Client: The target is NifK from Cyanothece PCC 8801, or possibly one domain of it: MTVATENNPTPEAFADLKKKVRKLNSKAGQMKMDLHDLAEGLPTDYQDLMETAQRTYDIFSELDHLKKKLKNWEEALK

The starting antibody Fv is: VH: QVQLQESGPGLVKPSQTLSLTCSFSGFPVSPSSLSIGWIRQPSGKGLEWLAHISWGGIKRYNPSLKSRLTISKDTSKNQVSLKITSVTAADTAVYFCAHEVVMLGYFDYWGQGTLVTVSS VL: DIQMTQSTSSLSASVGDRVTITCRASQSINDDLNWYQQKPGKAVKLLIYYADLLESGVPSRFSGSGSGTDYTLTISSLQQEDFATYFCQQFGGLRLTFGQGTKLEIK

Structure prediction before any mutation:
Amino acid sequence: MTVATENNPTPEAFADLKKKVRKLNSKAGQMKMDLHDLAEGLPTDYQDLMETAQRTYDIFSELDHLKKKLKNWEEALK
Amino acid sequence: QVQLQESGPGLVKPSQTLSLTCSFSGFPVSPSSLSIGWIRQPSGKGLEWLAHISWGGIKRYNPSLKSRLTISKDTSKNQVSLKITSVTAADTAVYFCAHEVVMLGYFDYWGQGTLVTVSS
Amino acid sequence: DIQMTQSTSSLSASVGDRVTITCRASQSINDDLNWYQQKPGKAVKLLIYYADLLESGVPSRFSGSGSGTDYTLTISSLQQEDFATYFCQQFGGLRLTFGQGTKLEIK
Repeated sequence: MTVATENNPTPEAFADLKKKVRKLNSKAGQMKMDLHDLAEGLPTDYQDLMETAQRTYDIFSELDHLKKKLKNWEEALK
Repeated sequence: QVQLQESGPGLVKPSQTLSLTCSFSGFPVSPSSLSIGWIRQPSGKGLEWLAHISWGGIKRYNPSLKSRLTISKDTSKNQVSLKITSVTAADTAVYFCAHEVVMLGYFDYWGQGTLVTVSS
Repeated sequence: DIQMTQSTSSLSASVGDRVTITCRASQSINDDLNWYQQKPGKAVKLLIYYADLLESGVPSRFSGSGSGTDYTLTISSLQQEDFATYFCQQFGGLRLTFGQGTKLEIK
């Protein structure tokens, strides 16, 4: 099995990246809803604000990087 | 190169406070943004999550142990500390620190662990 | 609180075998499940996160599957270095909890 690199993707690695992006998009949607629900319930559970914000930022930041990588790999494979 | 190393007393007497330190290095981001957790494993038994400290000093504790646990972070020294008060033989275990990726609740890098024995 | 059960505590297999290790949650956990490998004298190693995503540097013979309450770690062709204890871990509840572990031994 050939190991993918940033500049030399394989069809298998591309499929794995697509799966990762799809799954993280779903989780990001859940985190967005959690952040919304937390905000709607304030001041209840205000102690959870910082962690919930961190989780939400981290997943969207990761998605931004992965979507750019996915686009680059799609171009390279064509 | 990401590295984590636990440091602890080895032997602690019952009713005393157990203090542990995790030293970490090789992470590409600021120490203030890192999340570090503590997990323990009694001999021949499973893993038990104890606590984590994350972004901005946010702390979570295992609810069954919360009254006895204190986690803290010294970002200037790249260290996280855990204290467990009023120890008993049930606290004898190998103690691990690990880096947590909080968004998906997993520990991607672990220390090798340090054995702590509570013995009279 | 969510309990994680690994029904098999020890499992014997030979190099080249296909091995399946199972983990059951006491309630649905929406793929909030990770898999780890533990060997004596070595740091614990993450294998699979979020039910079926392979950690970087982990051999492709490892895979995760499942949904809801039932999750599986599969090793498609067992290698000598794969003899270890395997733990599942959930992160959807009040606290992170681990399964009790499945020790994979040489037959």

Where is the site?

Consultant: On a helical surface with a lysine-rich stretch, facing VL, and a largely acidic stretch, facing VH. All structures and binding outcomes here are computed, not measured. Numbering is sequential along each chain, rather than by an antibody scheme. Binder residues carry VH or VL; all others are the target's.

Client: VH Trp55 rests against Gln54, and VL Asp31 forms a salt bridge with Lys23. Does VH Trp55Leu/VL Asp31Trp reduce binding?

Consultant: No, predicted binding holds, and the baseline stays. The leucine only grazes Gln54 and the new tryptophan finds no steady partner. A new hydrogen bond from VH Ser54 to Gln54 may compensate.

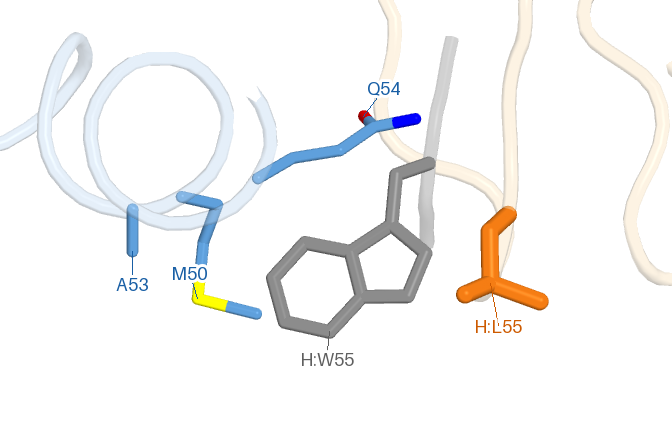
VH Trp55Leu near Met50, Ala53 and Gln54, with the old side chain gray, the new orange and target residues blue. Throughout, dashed lines are the polar contacts of just the one model drawn; some don't hold up in repeat predictions, and the text doesn't count them.

Client: VH Ser33 just brushes Gln54. Should VH Ser33Lys be avoided?

Consultant: No, it boosts predicted binding and becomes the baseline. The lysine makes no lasting contact, VH Ser54 gains its bond to Gln54, and VH Arg60 loses packing against Glu51. These contacts don't explain the gain; longer-range attraction to the acidic stretch might.

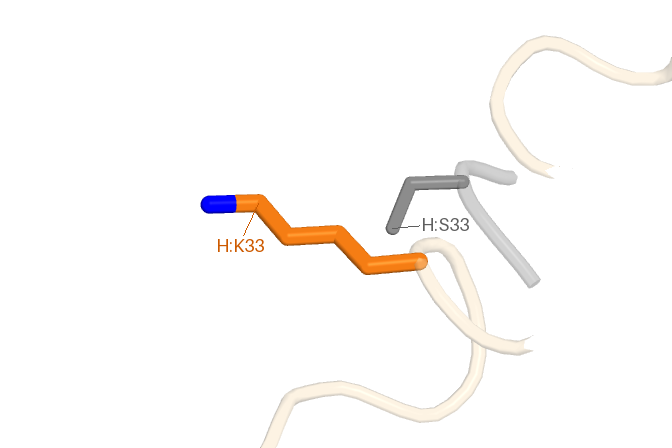
VH Ser33Lys, with no target residue close enough to draw.

Client: VH Trp55 lies against Gln54, and VL Asp32 pairs with Lys27. What consequence does VH Trp55Tyr/VL Asp32Asn have?

Consultant: Predicted binding becomes stronger, and both are kept. The tyrosine packs against and hydrogen-bonds with Gln54 and Asp58. The asparagine hydrogen-bonds to Lys27 and Gln30, while VL Asn30 and VL Tyr50 also gain bonds to Gln30. This wider polar network probably helps, though neither substitution is isolated.

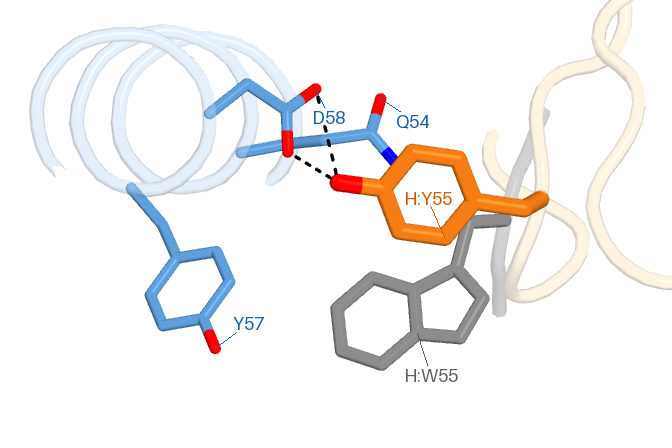
VH Trp55Tyr beside Gln54, Tyr57 and Asp58.

Client: VH Val102 touches Arg55; VH Met103 spans Asp58, Ile59 and Glu62; VH Asp108 has no steady contact. Does VH Val102Gly/Met103Gly/Asp108Ala favour binding or disfavour it?

Consultant: It strongly disfavours it in the predictions. The glycines scarcely reach the target, and VH Tyr55 loses its bond to Asp58. Removing these side chains probably costs packing and loosens CDR-H3.

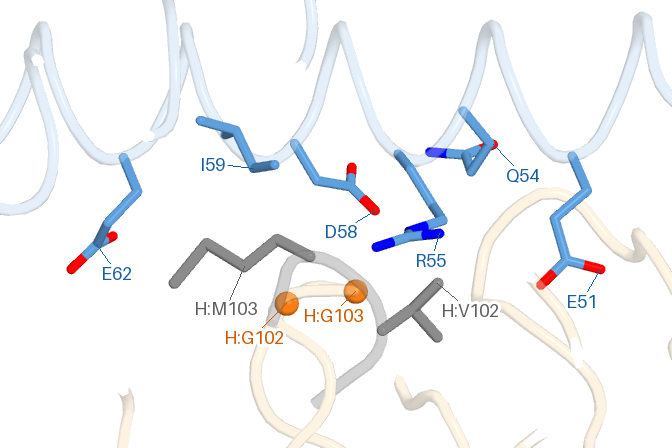
VH Val102Gly/Met103Gly near Arg55, Asp58, Ile59 and Glu62.

Client: VH Tyr55 engages Gln54 and Asp58, VL Asn30 bonds to Gln30, and VL Leu53 lies across Lys19, Lys20 and Lys23. Comment on whether VH Tyr55Gln/VL Asn30Gln/VL Leu53Gln favours or disfavours binding.

Consultant: It heavily disfavours predicted binding. No reliable arrangement of the complex emerges, so lost aromatic and aliphatic packing is only a guess at the cause.

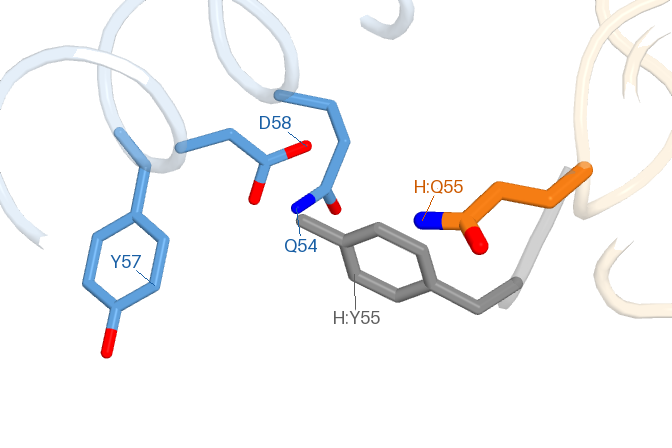
VH Tyr55Gln beside Gln54, Tyr57 and Asp58.

Client: VH Met103 covers Asp58, Ile59 and Glu62, while VH Leu104 meets Leu24 and Lys27. Does VH Met103Lys/Leu104Val reduce binding?

Consultant: Yes, predicted binding falls sharply, leaving no dependable pose. Despite nearby acids, lysine may be costly to bury against Ile59, and valine may be too short.

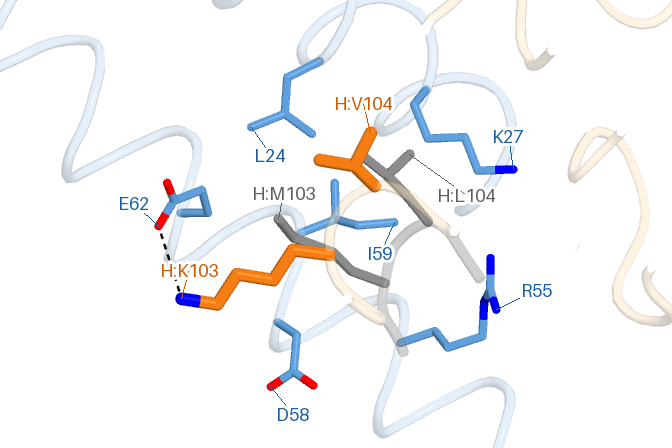
VH Met103Lys/Leu104Val among Leu24, Lys27, Asp58, Ile59 and Glu62.

Client: VH Met103 has those same contacts, and VL Asn32 bonds to Lys27 and Gln30. Should VH Met103Ala/VL Asn32Tyr be avoided?

Consultant: Yes, computed binding drops steeply. Alanine still touches Asp58 and Ile59 but misses Glu62. The tyrosine leans on Lys27, and the hydrogen bonds around Gln30 disappear. Either loss could be responsible.

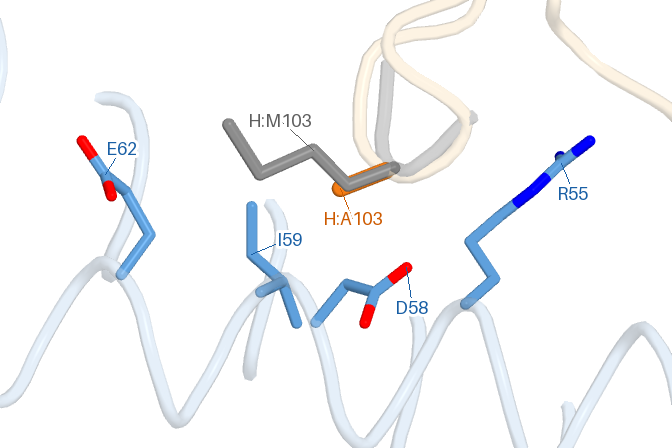
VH Met103Ala near Arg55, Asp58, Ile59 and Glu62.

Client: VH Tyr55 holds Gln54 and Asp58, VL Ala51 grazes Lys23, and VL Leu53 covers Lys19, Lys20 and Lys23. What consequence does VH Tyr55Arg/VL Ala51Leu/VL Leu53His have?

Consultant: Modelled binding becomes much weaker. The binder's placement is too uncertain for contacts to explain why.

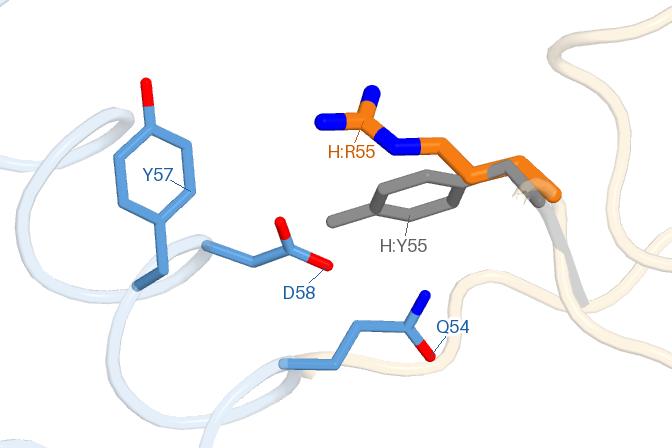
VH Tyr55Arg laid onto the baseline's pose, beside Gln54, Tyr57 and Asp58.

Client: Does VH Met103Gly alone, replacing the side chain against Asp58, Ile59 and Glu62, favour binding or disfavour it?

Consultant: It greatly disfavours predicted binding. Glycine makes only a backbone hydrogen bond to Asp58, the binder shifts, and VH Tyr55 lets go of Asp58. This isolates the methionine, whose long nonpolar side chain appears to anchor the loop.

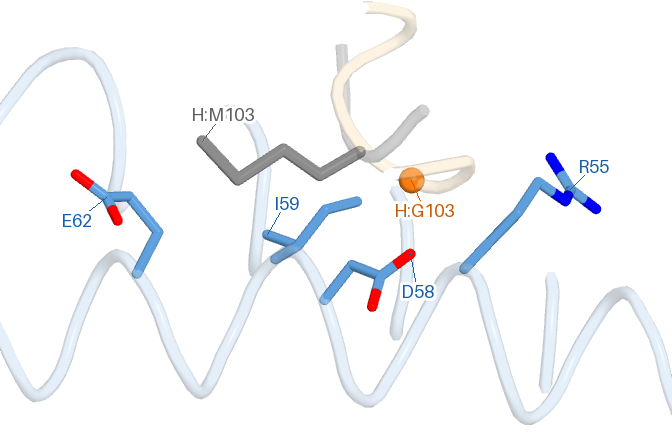
VH Met103Gly near Arg55, Asp58, Ile59 and Glu62.

Client: VH Ile58 touches Met50, Glu51 and Gln54; VH Val102 has packing and a backbone bond with Arg55. Comment on whether VH Ile58Val/Val102Asn favours or disfavours binding.

Consultant: It strongly disfavours computed binding. The new valine misses Gln54, the asparagine meets Asp58 instead of Arg55, and VH Met103 leaves Asp58 and Ile59. A polar neighbour may unseat the methionine, though either substitution could contribute.

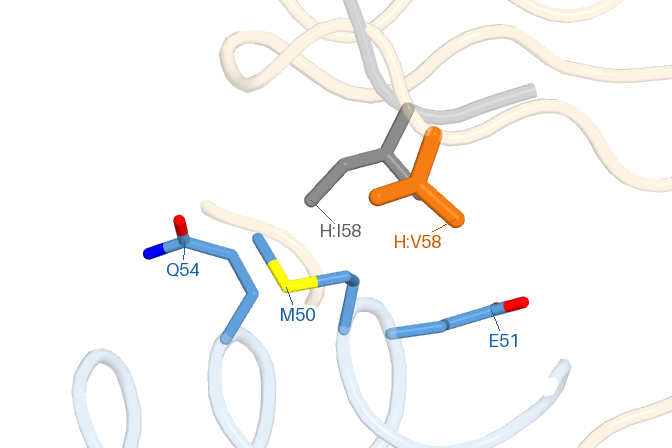
VH Ile58Val beside Met50, Glu51 and Gln54.

Client: VH Met103 spans Asp58, Ile59 and Glu62; VL Tyr50 engages Lys23, Lys27 and Gln30; VL Leu53 covers Lys19, Lys20 and Lys23. Does VH Met103Tyr/VL Tyr50Ala/VL Leu53Gln reduce binding?

Consultant: Yes, the predicted reduction is large. The new tyrosine keeps methionine's partners and adds Arg55, but the alanine and glutamine touch only Lys23, and VL Asp52 loses Lys19. That suggests damage on the VL side, without clearing the tyrosine.

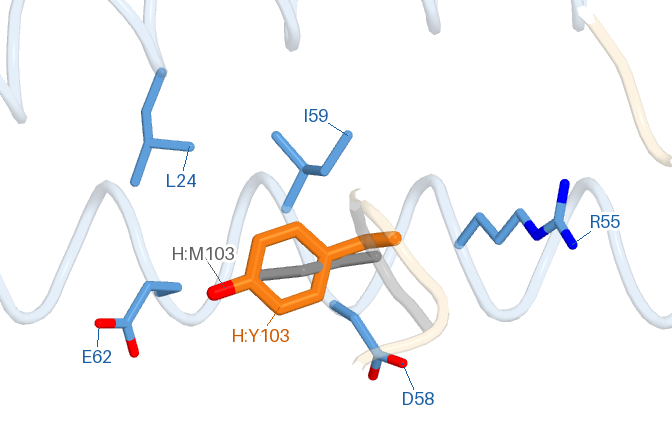
VH Met103Tyr among Leu24, Arg55, Asp58, Ile59 and Glu62.

Client: VL Asp31 pairs with Lys23, and VL Asn32 bonds to Lys27 and Gln30. Should VL Asp31Tyr/Asn32Tyr be avoided?

Consultant: Yes, predicted binding drops greatly, with no trustworthy pose to inspect. Adjacent bulky rings may fit poorly where small polar side chains meet the lysines.

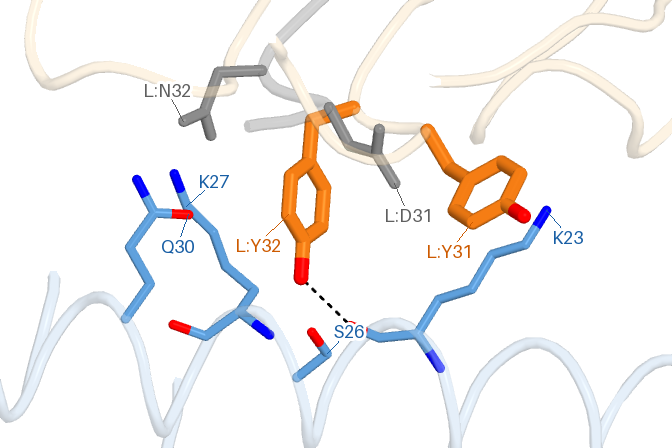
VL Asp31Tyr/Asn32Tyr near Lys23, Ser26, Lys27 and Gln30.

Client: VH Tyr55 contacts Gln54 and Asp58, VL Asp52 forms salt bridges with Lys19 and Lys23, and VL Leu53 rests on those lysines and Lys20. What consequence does VH Tyr55Gln/VL Asp52Leu/VL Leu53Tyr have?

Consultant: Binding is expected to become far weaker. The new contacts are uncertain, but removing a negative charge beside the lysines plausibly contributes.

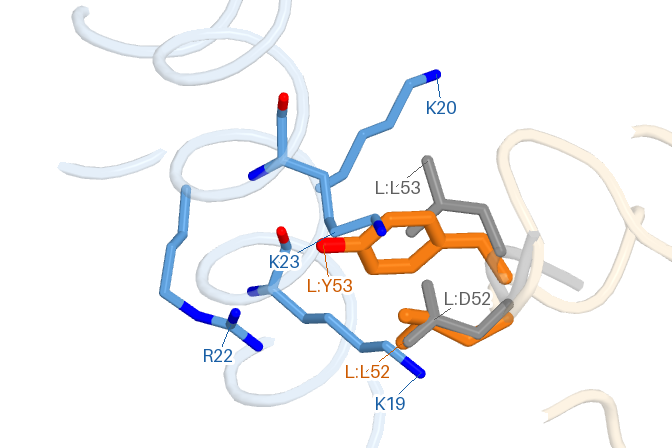
VL Asp52Leu/Leu53Tyr laid onto the baseline's pose, near Lys19, Lys20, Arg22 and Lys23.

Client: VH Ser54 bonds to Gln54, VH Gly56 has no stable contact, and VL Asn30 makes a backbone bond with Gln30. Does VH Ser54Thr/VH Gly56Leu/VL Asn30Arg favour binding or disfavour it?

Consultant: It favours predicted binding, and this mutant becomes the baseline. Threonine keeps the hydrogen bond and, with the leucine, packs around Gln54. Arginine retains the backbone bond, lies along Gln30 and forms a salt bridge with Asp34. Adding contacts while preserving existing ones probably explains the joint gain.

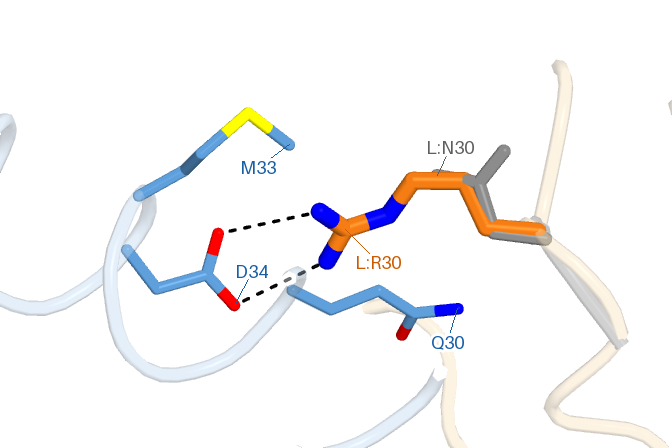
VL Asn30Arg beside Gln30, Met33 and Asp34.

Client: VH Val102 still sits against Arg55. Comment on whether VH Val102Gly alone favours or disfavours binding.

Consultant: It disfavours modelled binding. Glycine merely brushes Asp58, VH Met103 moves from Asp58 toward Glu51, Gln54 and Arg55, and VH His52 and VH Arg60 lose their respective links to Glu51 and Asp48. Valine seems to keep the loop in register.

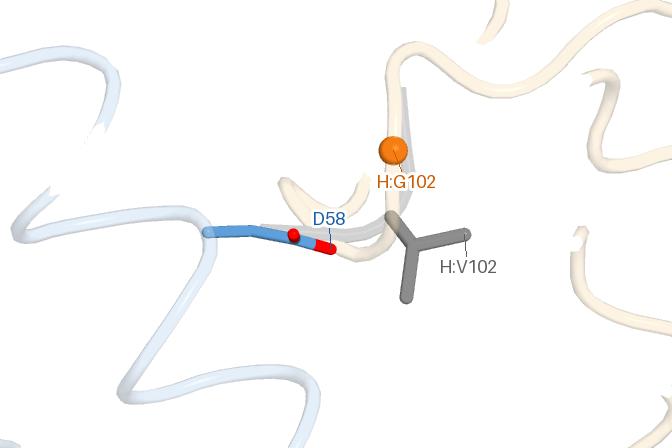
VH Val102Gly near Asp58, with the old binder laid onto the new pose.

Client: VH Gly57 has no steady partner, VH Val102 meets Arg55, and VH Met103 covers Asp58, Ile59 and Glu62. Does VH Gly57Asp/Val102Gly/Met103Gly reduce binding?

Consultant: Yes, it reduces predicted binding. The aspartate finds no partner, VH Gly102 grazes Asp58, and VH Gly103 makes backbone bonds with Arg55 and Asp58. These apparently cannot replace side-chain packing.

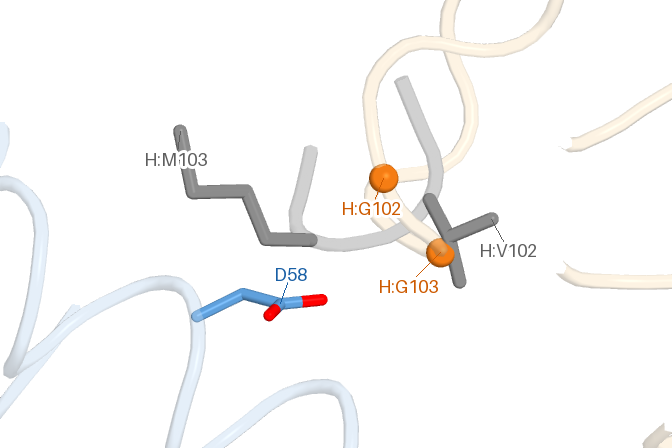
VH Val102Gly/Met103Gly near Asp58, with the old binder laid onto the new pose.

Client: VL Arg30 lies along Gln30 and pairs with Asp34. Should VL Arg30Tyr be avoided?

Consultant: Not necessarily; it's predicted to be about neutral, and the baseline keeps arginine. Tyrosine retains only the backbone bond with Gln30, suggesting the salt bridge is dispensable.

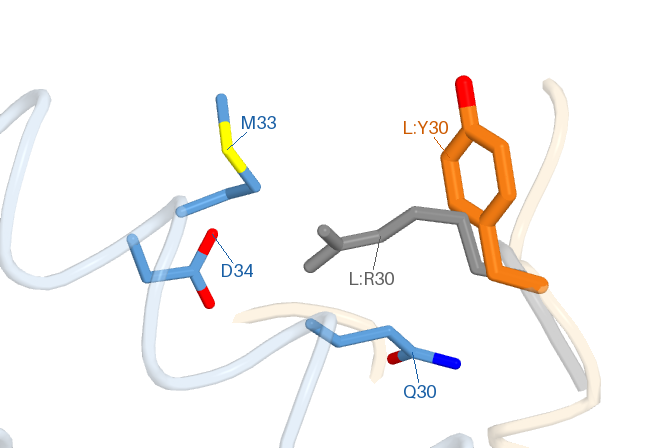
VL Arg30Tyr beside Gln30, Met33 and Asp34.

Client: Which design is best overall?

Consultant: The one carrying VH Ser33Lys/Ser54Thr/Trp55Tyr/Gly56Leu and VL Asn30Arg/Asp32Asn. It is predicted to bind far better than the start, with a confidently modelled interface. Its sequence is: VH: QVQLQESGPGLVKPSQTLSLTCSFSGFPVSPSKLSIGWIRQPSGKGLEWLAHITYLGIKRYNPSLKSRLTISKDTSKNQVSLKITSVTAADTAVYFCAHEVVMLGYFDYWGQGTLVTVSS VL: DIQMTQSTSSLSASVGDRVTITCRASQSIRDNLNWYQQKPGKAVKLLIYYADLLESGVPSRFSGSGSGTDYTLTISSLQQEDFATYFCQQFGGLRLTFGQGTKLEIK

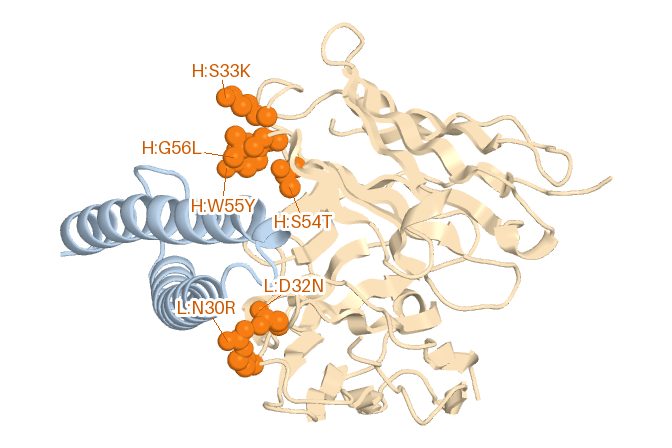
The final complex, with the target pale blue, the binder pale orange and side chains that differ from the start as orange spheres.

Client: What does this target want from a binder?

Consultant: The predictions favour nonpolar side chains in CDR-H3: VH Val102 against Arg55, and VH Met103 across Asp58, Ile59 and Glu62. Single substitutions support both, as well as VH Lys33 outside the direct contacts.

Evidence elsewhere comes from combined substitutions. It favours a hydrogen-bonding aromatic at VH Tyr55, with VH Thr54, VH Leu56 and VH Ile58 packing around Gln54. The target's lysines appear to want acids for their charged tips, from VL Asp52 especially, and packing along their stems, from VL Tyr50 and VL Leu53. Small, polar VL Asn32 links Lys27 and Gln30.

The predictions argue against glycine at VH 102 or 103, and against combinations that put polar residues there, place a bulky ring at VL 32, or strip CDR-L2 of its charge and packing.